# Nanobody design against a CID domain-containing protein

The target is a CID domain-containing protein from Mesangiospermae: MNKAKQVVETWDRQFHGSPREKRLAFLYLANDILQNSRRKGSEFVGEFWKVLPDALRDVIQNGDDFARNAALRLICIE

The starting nanobody, numbered sequentially along its chain, is: QVQLQESGGGLVQPGGSLRLSCAASGFNSSDSVFSWVRQAPGEGREWVSSILWPNGATWYADSVKGRFTIARDNVKNTLYLLMDSLKSDDTAVYYCAKGIFMSLDPDDVYWGQGTQVTVSS

All structures and effects on binding described here are computed predictions, not laboratory measurements.

1. If the starting binder is edited by S30→R/P106→R, it is predicted to bind more strongly. In CDR1, S30 only grazes target W49, whereas R30 rests against target V45. In CDR3, P106 has no steady contact, but R106 hydrogen-bonds to the backbone of target I77 and lies against target R73 despite their like charges. Longer reach may help at either site. This candidate becomes the current lead.

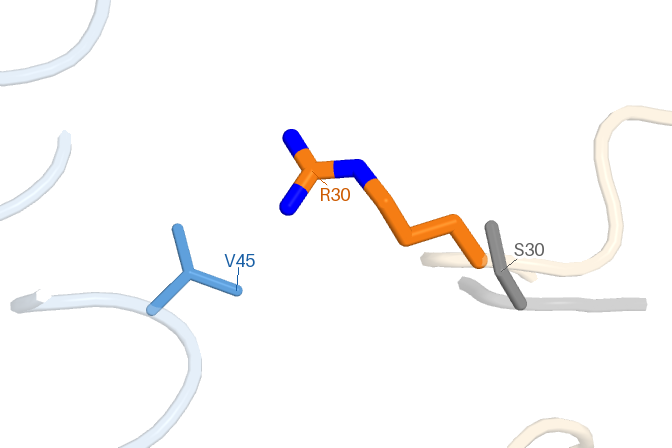
S30→R beside target V45, with the old side chain gray, the new one orange and the target blue. Only one of the repeated predictions is pictured each time, with dashes for its possible hydrogen bonds; the description keeps to bonds found in a majority of the models.

2. The S35→M/L52→I mutant should bind far less avidly than the current lead. M35 in CDR1 presses on target C76 and I77, where serine only brushed I77. CDR2 residue 52 shifts from target W49 to P53, and binder W59 loses its hydrogen bond to the target P53 backbone. Either mutation could be unsettling the fit.

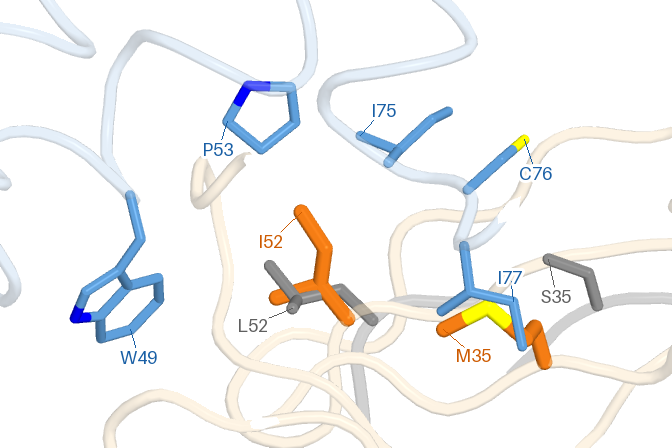
S35→M/L52→I with target W49, P53, C76 and I77.

3. The binder with W59→I/R106→Y is predicted to underperform the current lead by a wide margin. W59 in CDR2 contacts target P53, L56, R57 and I75 and hydrogen-bonds to the P53 backbone. Isoleucine, smaller and lacking a side-chain donor, reaches only target R57 and I60. Y106 keeps none of the arginine's contacts, so both sites give something up.

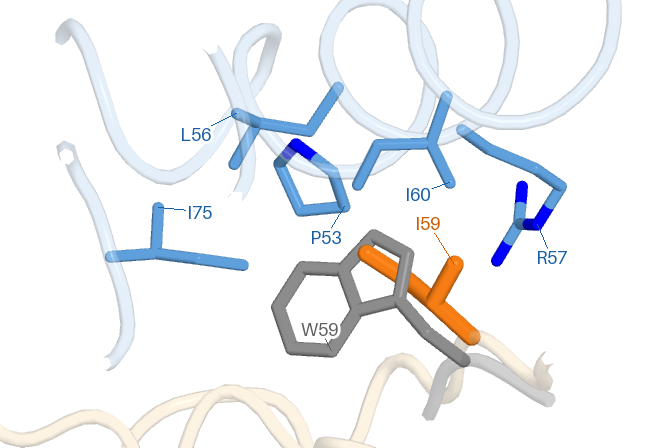
W59→I with target P53, L56, R57, I60 and I75.

4. All told, the S103→Q/L104→Y variant is modelled as binding more weakly. In CDR3, Q103 only skims the target, as serine did, and Y104 meets the same target residues as leucine, R73 and L74. The extra bulk seems to add little, while binder framework residue R45 loses contact with target E78.

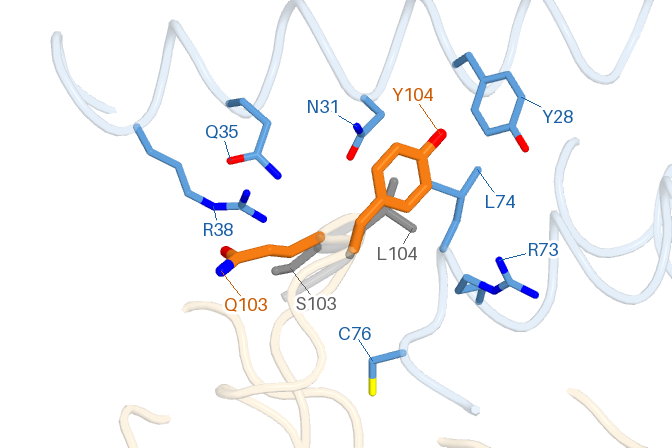
S103→Q/L104→Y with target N31, R38, R73 and L74.

5. The G99→K variant is set against the current lead, and its predicted binding is superior. The CDR3 glycine hardly reaches target C76, whereas lysine lies along target I75, C76 and I77 and hydrogen-bonds to the L74 backbone. Its long aliphatic stem and polar tip probably fill space that glycine leaves empty. This candidate becomes the current lead.

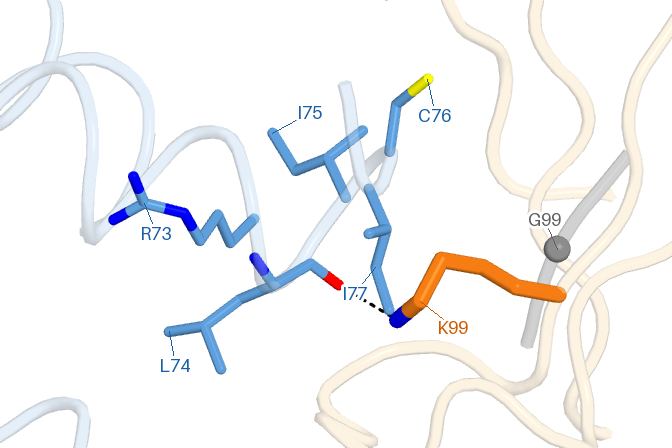
G99→K with target R73 through I77.

6. If the current lead is edited by L52→V, it is expected to bind much less strongly. Both side chains touch target W49, and binder I100 and F101 even gain contacts with target R38. The contacts do not explain the drop, though the shorter, beta-branched valine may fit the tryptophan less well.

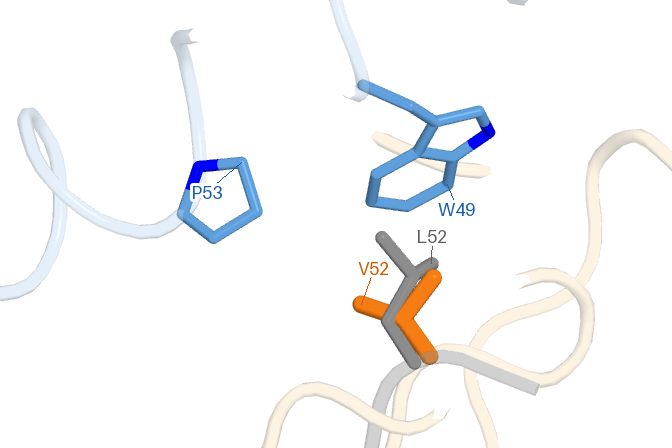
Binder L52→V with target W49 and P53.

7. The R30→D/K99→R mutant should bind less avidly than the current lead. D30 keeps the backbone hydrogen bond that R30 now makes to target W49, but reverses the charge. R99 bonds to the backbones of target R73 and C76 instead of L74, and gives up packing against I75 and I77. The cost may lie in that lost packing or in the charge reversal.

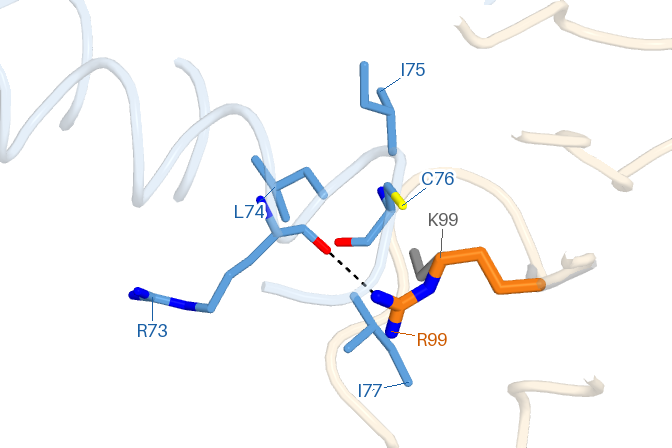
K99→R with target R73 through I77.

8. The binder with R30→T/A57→W is predicted to fall far short of the current lead. T30 loses the backbone hydrogen bond to target W49. In CDR2, W57 extends alanine's contact with target P53 to D54 and R57. The wider coverage either fails to offset the lost bond or is itself a poor fit.

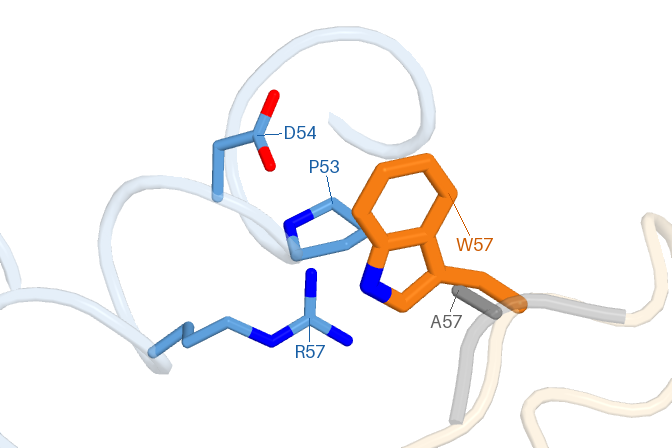
A57→W with target P53, D54 and R57.

9. All told, the F101→E variant is computed to bind far more weakly. F101 in CDR3 sits against the hydrophobic target residues W49, L52 and L56. The variant cannot be placed reliably on the target, so its contacts are unknown, but burying a carboxylate in this patch would probably be costly.

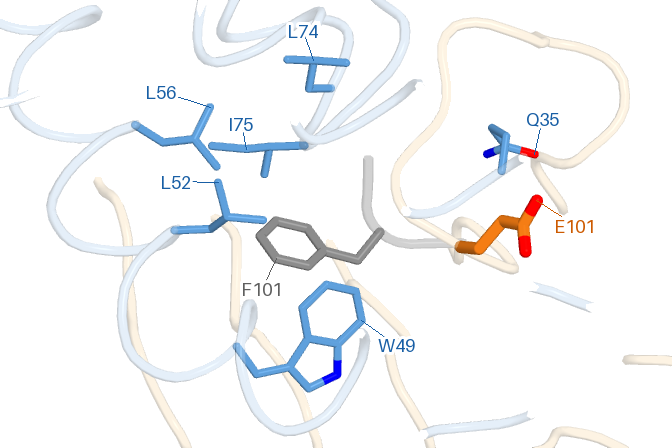
F101→E laid onto the earlier design's pose, with target W49, L52 and L56.

10. The L52→M/L104→W variant is set against the current lead, and its predicted binding is far inferior. M52 still touches target W49, and W104 adds target Y28 and N31 to leucine's contacts. Binder K99 gains a bond to the target R73 backbone but leaves I77, and binder R30 loses its bond to target W49. Neither mutation can be blamed separately.

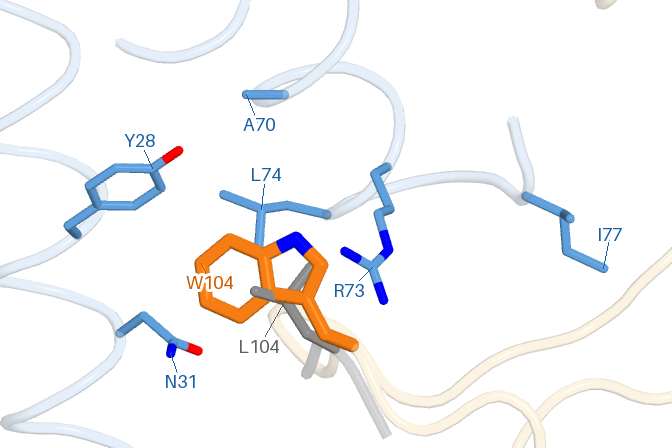
L104→W with target Y28, N31, R73 and L74.

11. If the current lead is edited by R30→Y/K99→I, it is predicted to bind much less strongly. Y30 leans on target V45 but lacks the backbone bond to W49. I99 retains target I75 and I77, losing C76 and the hydrogen bond to L74. Nonpolar contact appears not to make up for the missing bonds.

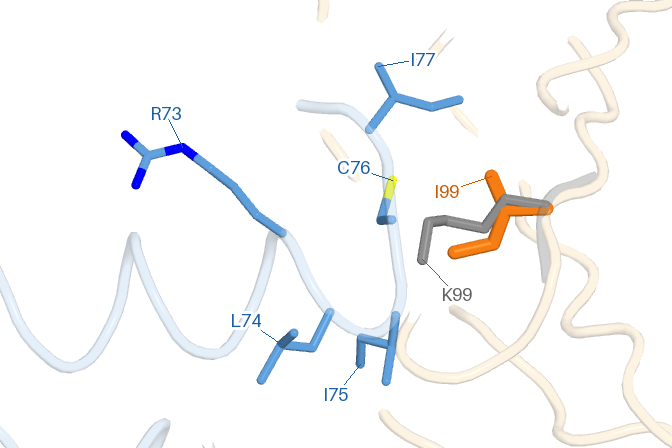
K99→I with target R73 through I77.

12. The P54→N/S103→E mutant should bind more avidly than the current lead. N54 in CDR2 touches target W49, as proline did. E103 replaces serine's glancing contacts with a salt bridge to target R38, while the backbone of binder F101 also bonds to that arginine and binder M102 gains target A30. Charge pairing plausibly helps, though neither mutation is tested alone. This candidate becomes the current lead.

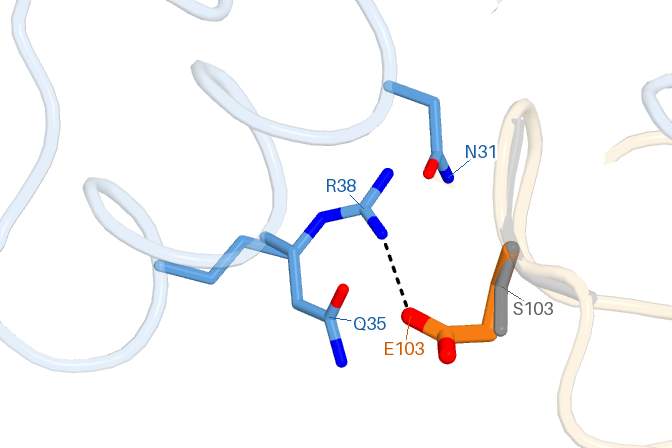
S103→E with target N31, Q35 and R38.

13. The binder with V109→I is predicted to roughly match the current lead. Either CDR3 side chain rests on target I77, so the extra carbon seems to offer little. Binder K99 gains packing against target L74, while binder R45 loses its salt bridge to target E78. The mutation is not kept.

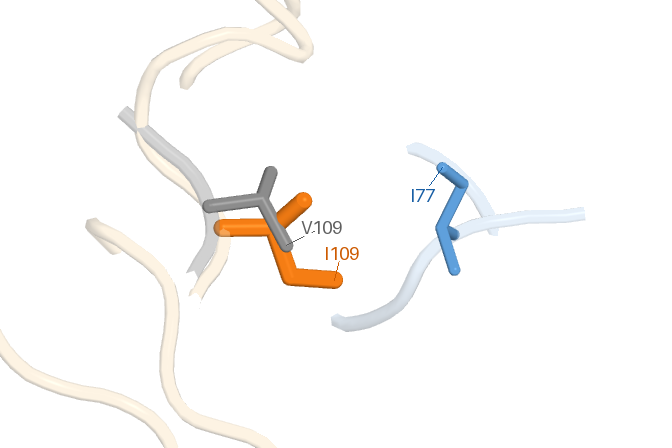
V109→I with target I77.

14. All told, the N55→Y variant is expected to bind more weakly. N55 in CDR2 hydrogen-bonds to the backbone of target W49, and tyrosine trades that bond for packing against W49 and P53. Binder N54 and R45 also lose their contacts. A small polar side chain appears to suit this spot better.

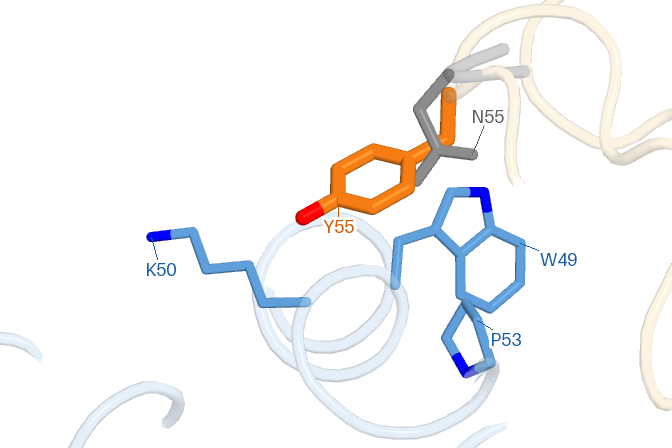
N55→Y with target W49, K50 and P53.

15. The W59→I variant is set against the current lead, and its modelled binding is far inferior. Isoleucine keeps only target R57, giving up P53, L56, I75 and the hydrogen bond. Binder R30 and R45 lose their polar links too. Made alone here, the mutation points to a need for tryptophan's broad ring and donor group.

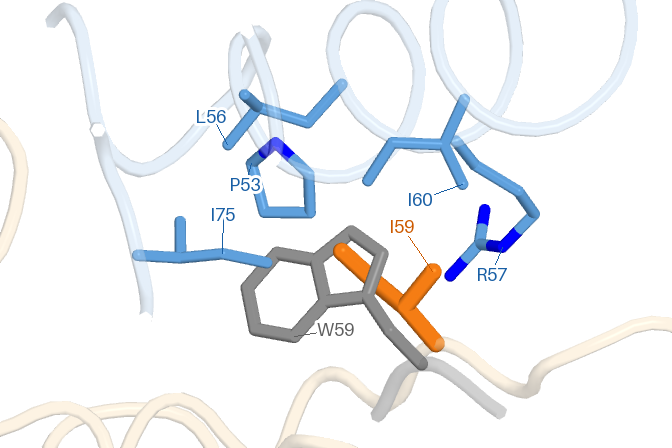
W59→I with target P53, L56, R57, I60 and I75.

16. If the current lead is edited by S35→L/R106→N, it is predicted to bind much less strongly. S35 now hydrogen-bonds to the backbone of target I75. Leucine contacts target C76 and I77 but cannot make that bond, which passes to binder S50, and binder V33 loses target I75. N106 only brushes target I77, where arginine packed. Crowding at 35 and shorter reach at 106 are both plausible causes.

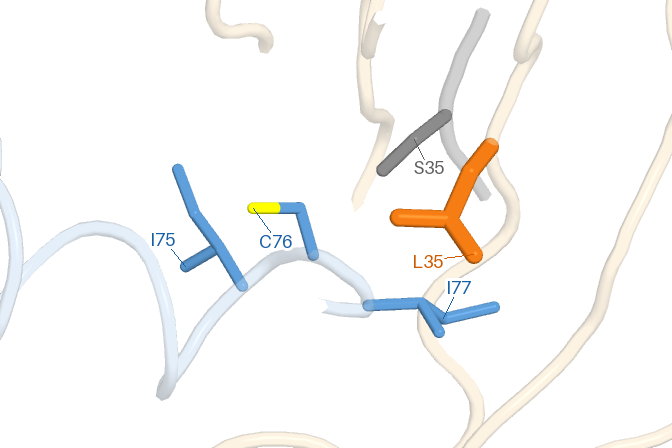
S35→L with target I75, C76 and I77.

17. The N54→H/E103→S mutant should bind about as well as the current lead. H54 keeps the contact with target W49, while S103 gives up the salt bridge to target R38. New contacts of binder K99 with target I77 and binder M102 with target W49 may compensate. The bridge thus looks dispensable, at least alongside H54, and the current lead stays.

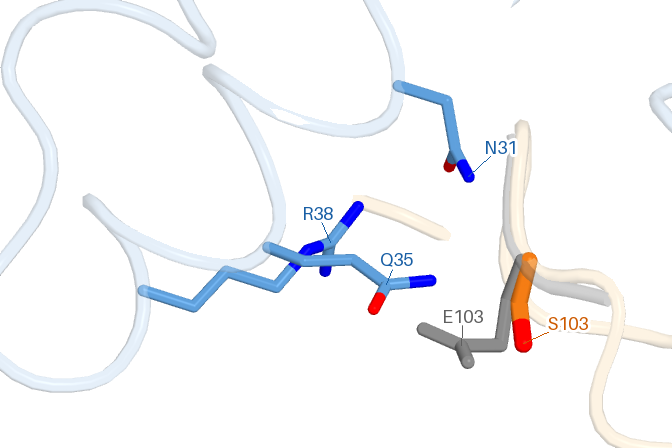
E103→S with target N31, Q35 and R38.

The best design overall is candidate 12, which carries S30→R/P54→N/G99→K/S103→E/P106→R. Its interface is modelled with confidence, and it is predicted to bind far better than the starting nanobody: QVQLQESGGGLVQPGGSLRLSCAASGFNSRDSVFSWVRQAPGEGREWVSSILWNNGATWYADSVKGRFTIARDNVKNTLYLLMDSLKSDDTAVYYCAKKIFMELDRDDVYWGQGTQVTVSS

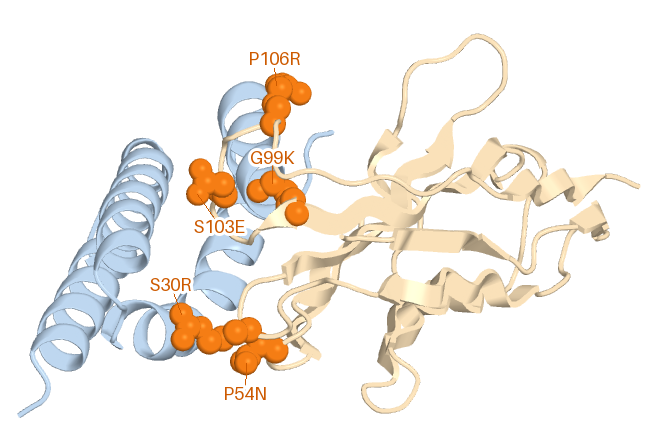
The final complex, with the target pale blue, the binder pale orange and side chains that differ from the start as orange spheres.

The predictions favor a hydrophobic core with hydrogen bonds to the target backbone. Binder W59 and F101 lay aromatic rings over target W49, L52, P53, L56 and I75, while binder M102, never varied, reaches target A30, N31, L34 and L74. Along target L74 to I77, the preferred binder residues are a long lysine at 99, a small serine at 35 and arginine at 106, although only the lysine is tested alone. Beside target W49, the models prefer leucine at binder position 52, asparagine at 55 and, less certainly, arginine at 30. Valine and isoleucine serve about equally at 109, and glutamate at 103 suits target R38 without appearing essential.

The changes to avoid are a negative charge at 101, a smaller aliphatic residue at 59 or 52, and tyrosine at 55. Bulkier residues at 35, 57 and 104 also appear only in paired mutations predicted to bind more weakly, even when they touch more of the target.